# Redesigning a Minibinder Against a MerR Family Transcriptional Regulator

Our target is a MerR family transcriptional regulator from Bacteria.

Target sequence: SLMGALKLTIGQLAKQMGTTIRTLRYYDHIDLLKPSEYKDGGHRLYNVEDVRRLQQIQSLKFIGFSLKDISTLLEQG

Starting binder: MNKYEEYIELLFDIVEIIIKANASPKHLEKLIKLIEDFIEELKEARRGGEIDPEEFKELKKEAENMLKILRKAIEKKQ

Predicted complex (target, then binder):
């Protein structure tokens, strides 16, 4: 589908989701949110499932969970 | 699916995660606030014509059902 073909750069994702490139790089570094694809020199590309996972992360942070807890919570699913 | 339907699915996923994790009343109350905020967004979307009355009714009912689940979970912990 058109949604399945959507791929966002790290900058596009940060802007759409109200976060920063630095935050997204950190999430990649700690394996909380890894881009589905890396292209040409390691440029990060995020698909629709990655966007959904970032939404989950942001919601759980708002609810009050630490990043460590969020990592654990999302792995059990 | 429109963005409201997508968000309700996200909220349902979060409710399931939190219930399975036996989250504290503090976490449950913050999720309640998140869902209540969404219901207010639905009312604004309805008034602005972005969603029709039938869609509004269905989405609001789903959100309210999630609130009942969370409030019941809080009661069981007290």
């Amino acid at each position: 589908s058109l949604m399945g073909a959507l791929k966002l750069t790290i900058g596009q994702l940060a802007k759409q989701m109200g976060t920063t490139i630095r935050t997204l790089r950190y999430y990649d570094h700690i394996d909380l949110l890894k881009p589905s694809e890396y292209k040409d020199g390691g440029h990060r590309l995020y698909n629709v499932e990655d966007v959904r996972r970032l939404q989950q992360i942001q919601s759980l942070k708002f609810i009050g969970f630490s990043l460590k807890d969020i990592s654990t919570l999302l792995e059990q699913g | 699916m429109n963005k409201y339907e997508e968000y309700i699915e996200l909220l349902f996923d979060i409710v399931e995660i939190i219930i399975k994790a036996n989250a504290s009343p503090k976490h449950l109350e913050k999720l309640i606030k998140l869902i209540e905020d969404f219901i207010e967004e639905l009312k604004e979307a309805r008034r602005g014509g972005e969603i029709d009355p039938e869609e509004f009714k269905e989405l609001k009912k789903e959100a309210e059902n999630m609130l009942k689940i969370l409030r019941k979970a809080i009661e069981k912990k007290q």

Structures and binding effects alike come from a prediction model: treat them as plausible estimates, since nothing here has been measured.

## Step 1: p.Tyr7Thr

We begin on the binder's first helix, near its start, where Tyr7 becomes Thr. The edit is disfavored by the calculation, by a plain margin, so the starting design stays the incumbent. The contacts don't tell us why. Tyr7 has no steady contact with the target in the model, and neither does Thr7. What changes is a large aromatic side chain for a small polar one, and any effect must be indirect.

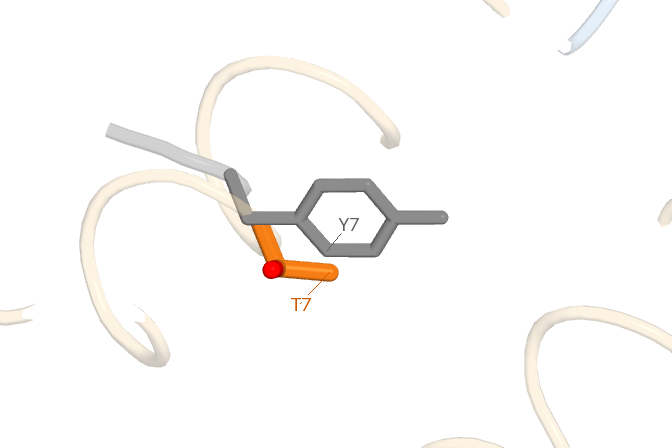
The edit p.Tyr7Thr, with the old side chain in gray and the new one in orange; no target residue, which would be blue, is close enough to be drawn. Here and below, any dashes link polar atoms that lie close in one sampled model; only those that persist from model to model count as bonds in the text.

## Step 2: p.Leu34Ile

Now to the second helix, where Leu34 is exchanged for its isomer, Ile. This is a poorer predicted binder, again plainly so, and the incumbent is unchanged. Leu34 rests against the target's Phe62. Ile34 keeps that contact and adds one with the target's Ile63, so a simple count would have misled us. The two side chains are equally greasy and differ only in shape, so shape may be what matters here.

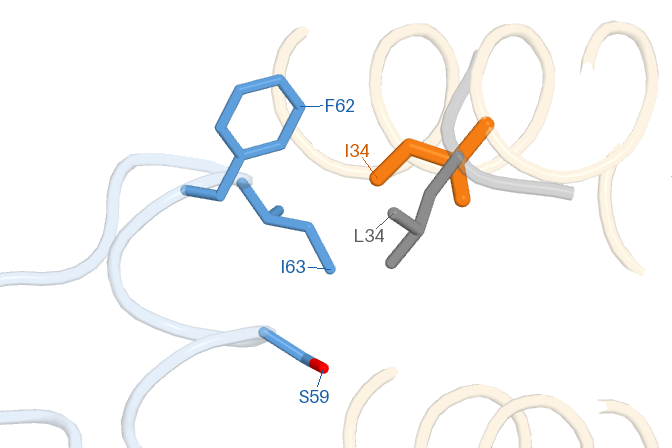
The edit p.Leu34Ile, drawn with target residues Ser59, Phe62 and Ile63.

## Step 3: p.Ala23Leu with p.Lys30Leu

Two edits arrive together: Ala23, in the loop between the helices, becomes Leu, and Lys30 on the second helix becomes Leu as well. The pair is predicted to be strongly deleterious, and we keep the incumbent. In the starting design, Ala23 only grazes the target's Phe65, while Lys30 lies against the target's Ile63. With both edits in, the model can't settle on a reliable placement for the binder, so there are no new contacts to interpret. Nor can we say which edit does the damage.

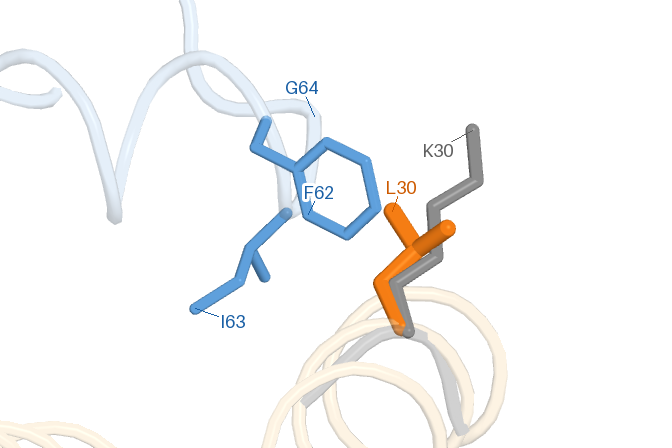
The edit p.Lys30Leu, with the variant laid onto the earlier design's pose, beside target residues Phe62, Ile63 and Gly64.

## Step 4: p.Lys30Leu

Here is one half of that pair alone: Lys30 to Leu. It is predicted to bind much worse, so the incumbent survives. This time there is a pose to read, and it has shifted. Leu30 leaves the target's Ile63 for Phe65. On the first helix, Leu10 trades the target's Gln55 and Gln56 for Ser59 and Phe62, Ile14 lets go of Gln56, and Tyr7 picks up Ile63. A greasy side chain in place of a charged one may favor a different docking, one the model rates poorly.

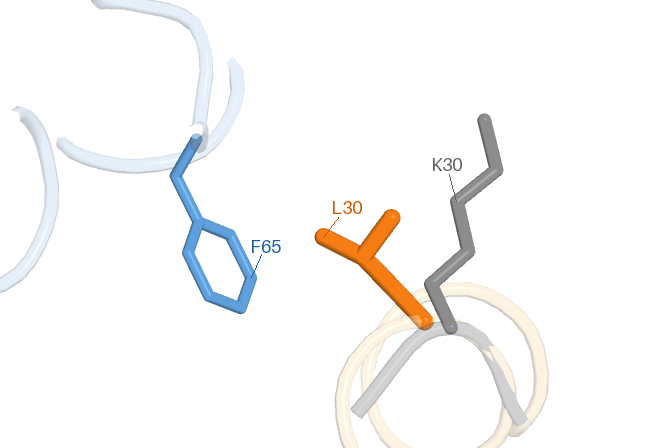
The edit p.Lys30Leu, with the old binder laid onto the new pose, beside target residue Phe65.

## Step 5: p.Ala23Phe

Back in the loop, Ala23 becomes Phe. The calculation disfavors this heavily, and the incumbent remains. You might expect an aromatic ring to enjoy the target's Phe65 nearby, yet Phe23 makes no steady contact at all. Binder residue Leu34 does gain the target's Ile63, but that doesn't rescue the design. Bulk is the likely problem, since Phe is far larger than Ala.

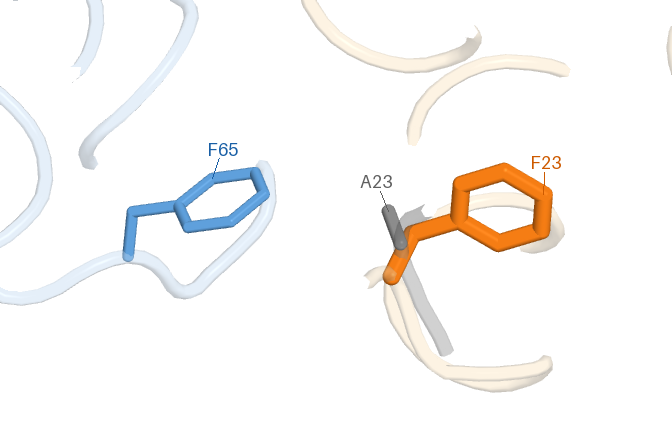
The edit p.Ala23Phe, drawn with target residue Phe65.

## Step 6: p.His27Trp

At the start of the second helix, His27 is replaced by Trp. The result is a large predicted loss, and the edit is dropped. His27 sits against three target residues in a row: Ile63, Gly64 and Phe65. With Trp there, the model no longer gives a placement we can trust, so the new contacts can't be read. Trp is the largest of the natural side chains, and it may simply be too big for this spot.

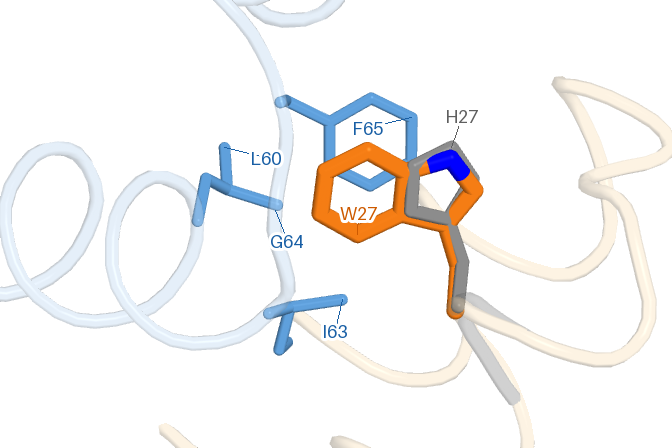
The edit p.His27Trp, with the variant laid onto the earlier design's pose, beside target residues Leu60, Ile63, Gly64 and Phe65.

## Step 7: p.Leu10Val

On the first helix, Leu10 is trimmed to Val. This is a better predicted binder, by a plain margin, and it becomes the new incumbent. Val10 holds the same two target residues as Leu10 did, Gln55 and Gln56. The news is next door: binder Tyr7 now hydrogen-bonds to the target's Ser59, binder Glu9 forms a salt bridge with the target's Arg52, and binder Leu34 reaches Ser59. Ile14 gives up Ser59 in exchange. A smaller side chain at 10 may let its neighbors settle closer.

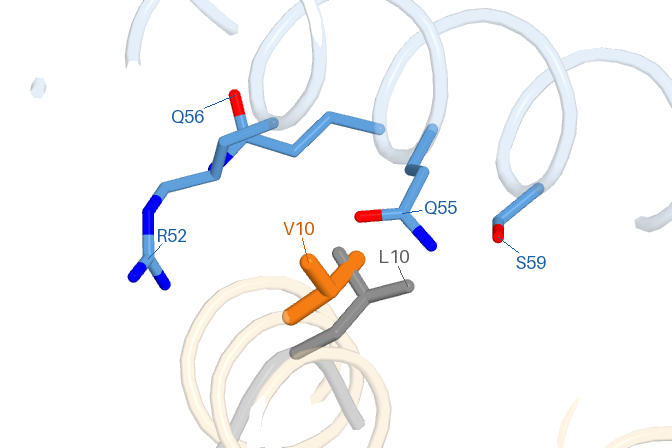
The edit p.Leu10Val, drawn with target residues Arg52, Gln55, Gln56 and Ser59.

## Step 8: p.Asp13Thr with p.Ala23Ile

Working from the Val10 design, we change Asp13 on the first helix to Thr and loop residue Ala23 to Ile. Together they are predicted to be highly deleterious, and the incumbent holds. Asp13 had only light contact with the target's Arg52 and Gln56, and Ala23 only grazed Phe65. The variant has no dependable pose. Thr removes a negative charge near Arg52, but Ile also adds bulk at 23, where Phe alone did badly in step 5. The pair leaves the blame unassigned.

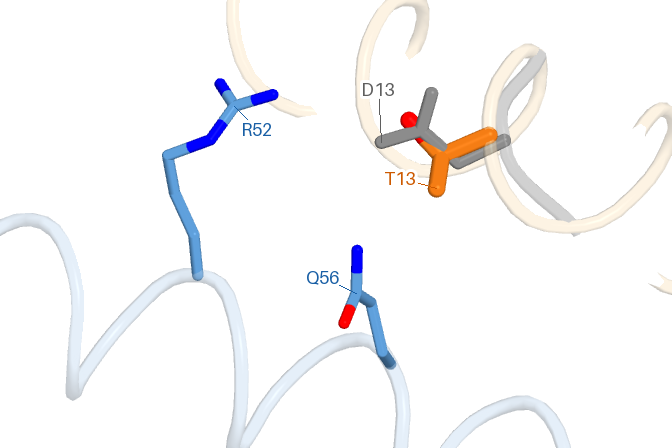
The edit p.Asp13Thr, drawn with target residues Arg52 and Gln56.

## Step 9: p.Glu6Leu with p.Tyr7Thr

Two neighbors near the start of the first helix change at once: Glu6 to Leu and Tyr7 to Thr. The pair is favored by the calculation, plainly, and takes over as the incumbent. Glu6 had merely skimmed the target's Arg52, whereas Leu6 lies firmly against it. Tyr7's hydrogen bond to Ser59 gives way to one between Thr7 and the target's Gln55. Leu may suit the carbon chain of Arg52. Remember that p.Tyr7Thr alone was a predicted loss in the starting design; here it has a new partner and Val10 nearby, so its own share is unknown.

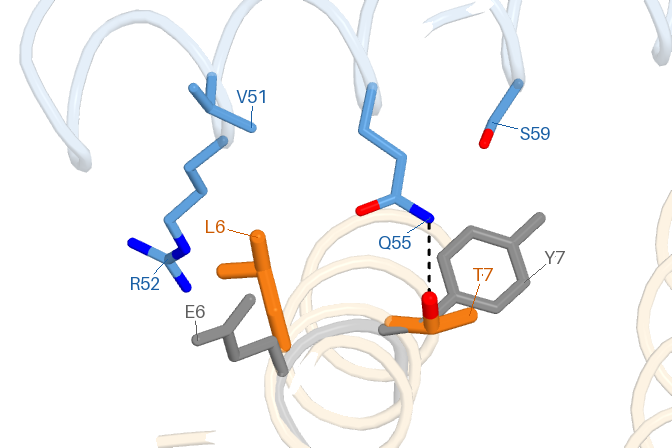
The edits p.Glu6Leu and p.Tyr7Thr, drawn with target residues Val51, Arg52, Gln55 and Ser59.

## Step 10: p.His27Arg

We return to position 27, now with Arg in place of His. The edit is predicted to be neutral, so we stay with the incumbent. Arg27 keeps the target's Ile63 and Phe65, and its side chain hydrogen-bonds to the backbone of Gly64. Binder Lys30 also picks up the target's Phe62. Arg is long and flexible, which may be how it fits where the rigid Trp did not.

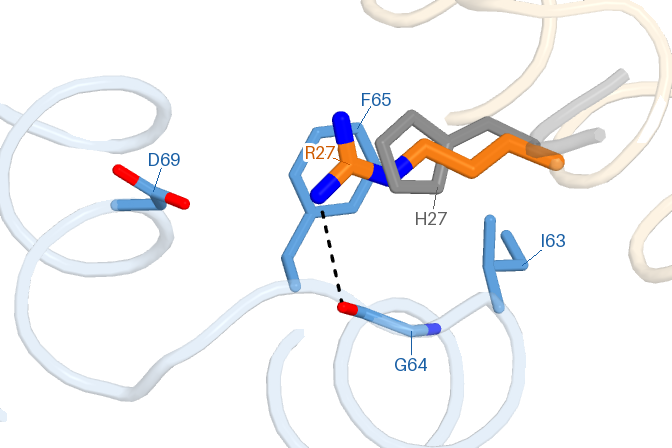
The edit p.His27Arg, drawn with target residues Ile63, Gly64, Phe65 and Asp69.

## Step 11: p.Lys30Ile with p.Leu34Arg

On the second helix, Lys30 becomes Ile and Leu34, one turn further on, becomes Arg. This is a much poorer predicted binder, and the incumbent keeps its place. Ile30 touches the target's Ile63 and also Phe62. Arg34 holds Phe62 but loses Ser59, and binder Lys33 lets go of Phe62. Putting a charge at 34, against a greasy ring, is a plausible cost. Still, Lys30 also did badly as Leu, so either edit could be responsible.

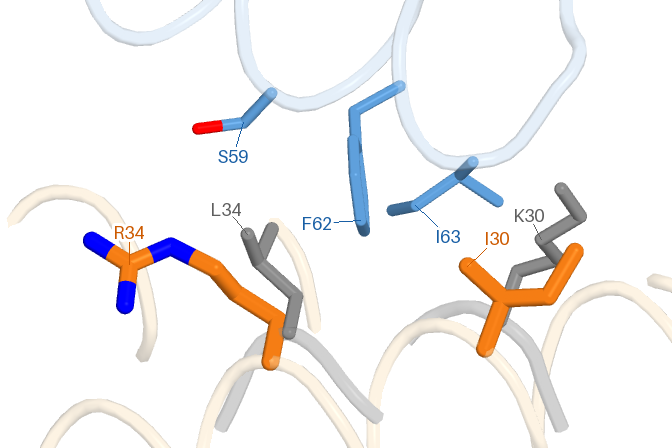
The edits p.Lys30Ile and p.Leu34Arg, drawn with target residues Ser59, Phe62 and Ile63.

## Step 12: p.Leu6Ser with p.His27Arg

Leu6, which arrived in step 9, is swapped for Ser, alongside the His27 to Arg edit we have just met. The combination is predicted to bind worse, by a plain margin, and isn't kept. Arg27 behaves as before, touching the target's Ile63 and Phe65 and hydrogen-bonding to the backbone of Gly64. Ser6, however, has no steady contact, so the hold on the target's Arg52 is gone. Because p.His27Arg alone was neutral in this same incumbent, the loss points to position 6: Ser is probably too small and polar to replace Leu.

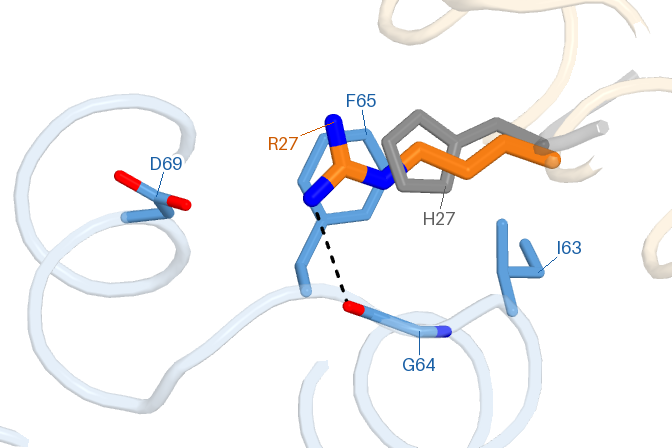
The edit p.His27Arg, drawn with target residues Ile63, Gly64, Phe65 and Asp69.

## Step 13: p.Glu9Gln with p.Val10Leu

Glu9 becomes Gln, and Val10 goes back to the Leu of the starting design. Both sit on the first helix. The predicted loss is large, and the incumbent stands. Leu10 keeps the target's Gln55 and Gln56 but not Arg52, which Val10 had reached. Gln9 loses even the light touch Glu9 had on Arg52. Around them, Leu6 drops Arg52, Thr7 loses its hydrogen bond to Gln55, and Lys33 leaves Phe62, while Ile14 gains Ser59. Losing a negative charge beside Arg52 may hurt, and so may the larger Leu; the two can't be separated.

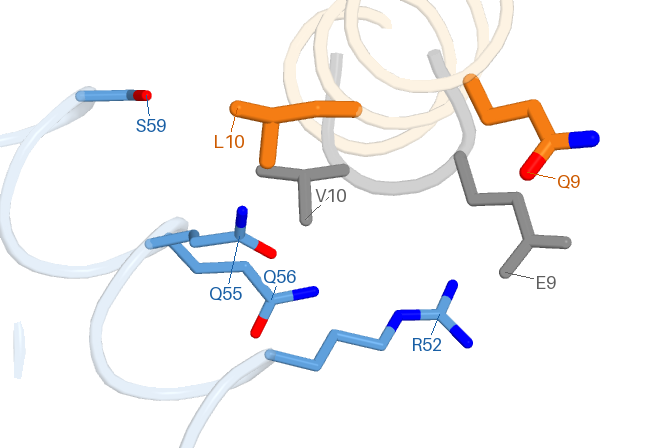
The edits p.Val10Leu and p.Glu9Gln, drawn with target residues Arg52, Gln55, Gln56 and Ser59.

## Step 14: p.Asn2Thr

At the binder's very beginning, ahead of the first helix, Asn2 is changed to Thr. The calculation sees essentially no difference, and the incumbent stays. Neither side chain has a steady contact with the target. One small polar residue replaces another, away from the interface, so a flat result is unsurprising.

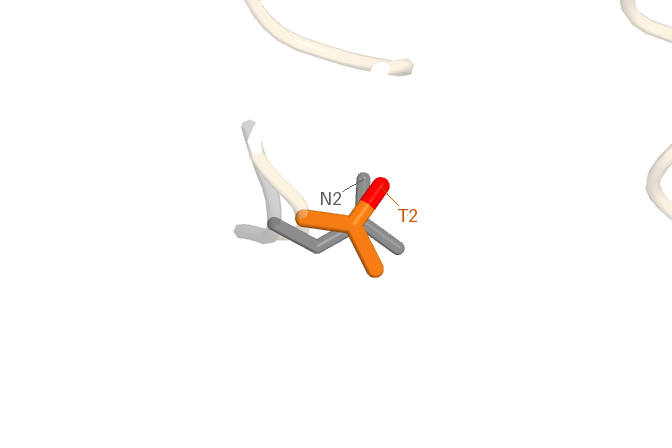
The edit p.Asn2Thr, with no target residue close enough to be drawn.

## Step 15: p.Ile14Met with p.Ile17Leu

In the middle of the first helix, Ile14 becomes Met and Ile17 becomes Leu. The pair is strongly disfavored by the calculation, leaving the incumbent as it was. Met14 looks fine on paper, keeping the target's Gln56 and Leu60 and adding Ser59. Leu17 is less settled: Ile17 lay firmly against the target's Leu73, while Leu17 only brushes Leu73 and Leu74. All four side chains are greasy, so shape may be the issue, but we can't say at which position.

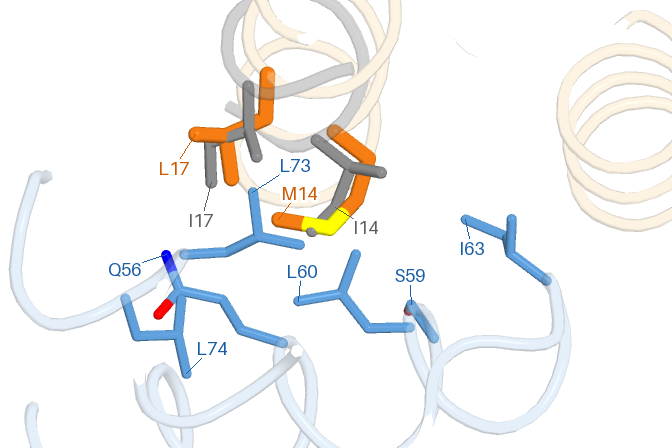
The edits p.Ile14Met and p.Ile17Leu, drawn with target residues Gln56, Ser59, Leu60, Ile63, Leu73 and Leu74.

## Step 16: p.Leu31Tyr with p.Lys33Leu

On the second helix, Leu31 becomes Tyr and Lys33 becomes Leu. This is predicted to bind far worse, and nothing is carried forward. Tyr31 stays on the target's Ile63, as Leu31 did. Leu33 loses the target's Phe62, and binder His27 loses Ile63. Lys30 gains a side-chain hydrogen bond to the backbone of Phe62, which isn't enough to compensate. Leu is shorter than Lys, which may explain the lost reach at 33, though Tyr31 could be at fault too.

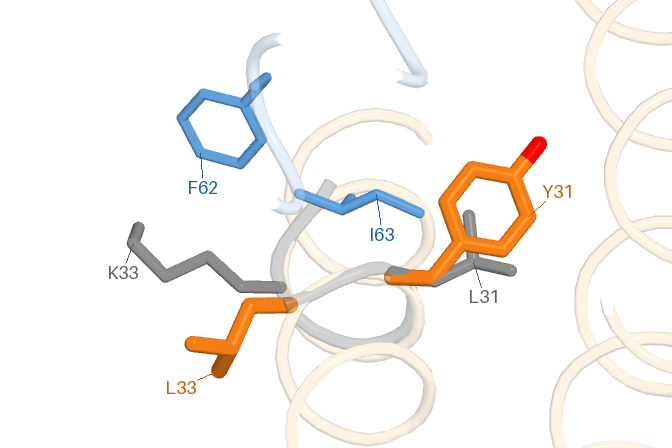
The edits p.Leu31Tyr and p.Lys33Leu, drawn with target residues Phe62 and Ile63.

## Step 17: p.Asp13Trp with p.His27Tyr

Two aromatic residues come in: Trp for Asp13 on the first helix and Tyr for His27 on the second. Together they are predicted to be neutral, so the incumbent is retained. Asp13's hydrogen bond to the target's Gln56 is exchanged for broad contact by Trp13 with Gln56, Leu60 and Leu74. Tyr27 keeps all three of His27's neighbors: Ile63, Gly64 and Phe65. Binder Ile14 moves from Gln56 to Ile63, which Leu34 also reaches. The greasy contact gained at 13 may roughly pay for the polar one lost, though two opposite effects could also be canceling.

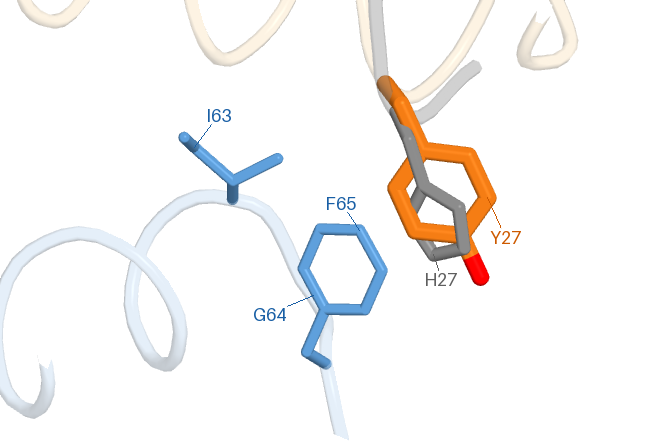
The edit p.His27Tyr, drawn with target residues Ile63, Gly64 and Phe65.

## Step 18: p.Lys20Arg

Toward the end of the first helix, Lys20 becomes Arg. The edit makes no real difference to predicted binding, and the incumbent continues. Neither side chain has a steady contact with the target, and the positive charge is preserved, so there is little here to change the outcome.

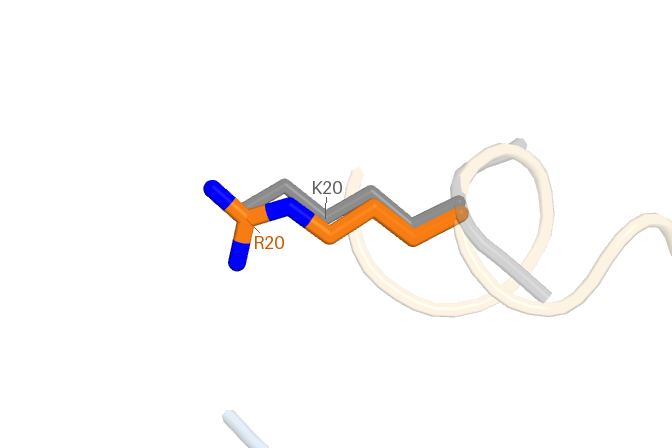
The edit p.Lys20Arg, with no target residue close enough to be drawn.

## Step 19: p.His27Ile with p.Lys33Trp

On the second helix, His27 is changed to Ile and Lys33 to Trp. The calculation counts this as a large loss, and the incumbent is untouched. Ile27 keeps the target's Ile63 and Phe65 but not Gly64. Trp33 still lies on Phe62, and over on the first helix Ile14 loses Gln56. Ile has none of the polar character of His, which may matter at 27, but Trp33 is an equally open suspect.

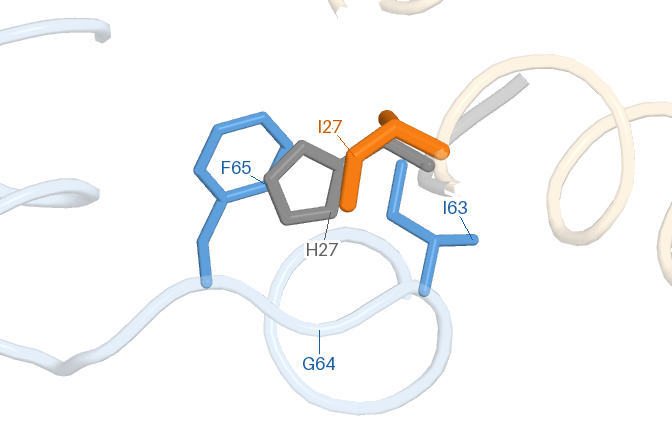
The edit p.His27Ile, drawn with target residues Ile63, Gly64 and Phe65.

## The design we end with

The best predicted binder is the incumbent from step 9, carrying p.Glu6Leu, p.Tyr7Thr and p.Leu10Val. It is computed to be far better than the starting design.

Final binder: MNKYELTIEVLFDIVEIIIKANASPKHLEKLIKLIEDFIEELKEARRGGEIDPEEFKELKKEAENMLKILRKAIEKKQ

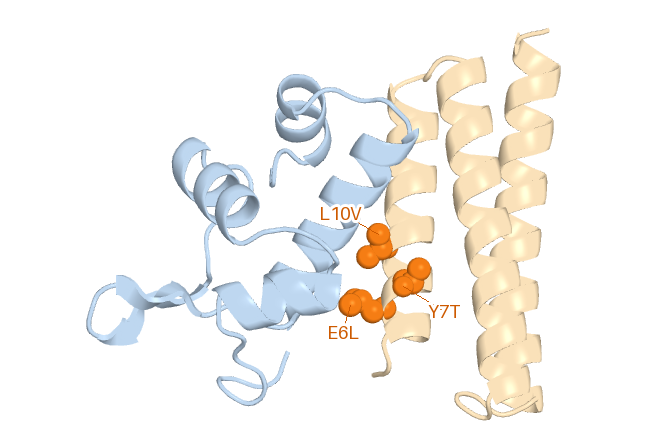
The whole final complex, with the target in pale blue, the binder in pale orange, and the side chains that differ from the start as orange spheres.

## What this target wants from a binder

Think of the modelled site as two neighborhoods. The first offers the target's Arg52, Gln55 and Gln56, and it meets the start of the binder's first helix. The predictions favor Leu at 6, where Ser appears to cost binding, and Val at 10, where the smaller side chain improved on Leu. Thr at 7 is favored only in company: alone, in the starting design, it was a loss. Keeping Glu9 is prudent near Arg52, though its edit was never tested alone. Position 13 looks adaptable, since Asp and Trp both appear in designs of similar predicted strength.

The second neighborhood is greasy: the target's Leu60, Phe62, Ile63, Phe65 and Leu73. Here the predictions favor Ile at 14 and 17 and Leu at 31, with the caveat that their replacements were tested only in pairs. Leu at 34 has firmer support, because even Ile was worse on its own. Ile18 lies on Phe65 and was never varied.

Greasy surroundings don't always call for greasy side chains. Lys30 is preferred over Leu, and Ile fared badly there in a pair. Lys33 is also best left alone, though neither Leu nor Trp was tried there singly. At 27, His and Arg look interchangeable, Tyr is tolerated alongside Trp13, and Trp is strongly disfavored.

Finally, avoid bulk at loop position 23. Phe alone was a large predicted loss, and Leu and Ile each appeared in pairs that failed. Positions 2 and 20, away from the interface, accepted similar residues without consequence. And keep the lesson of Leu34 in mind: an edit can keep its old contact, gain a new one, and still be a poorer predicted binder.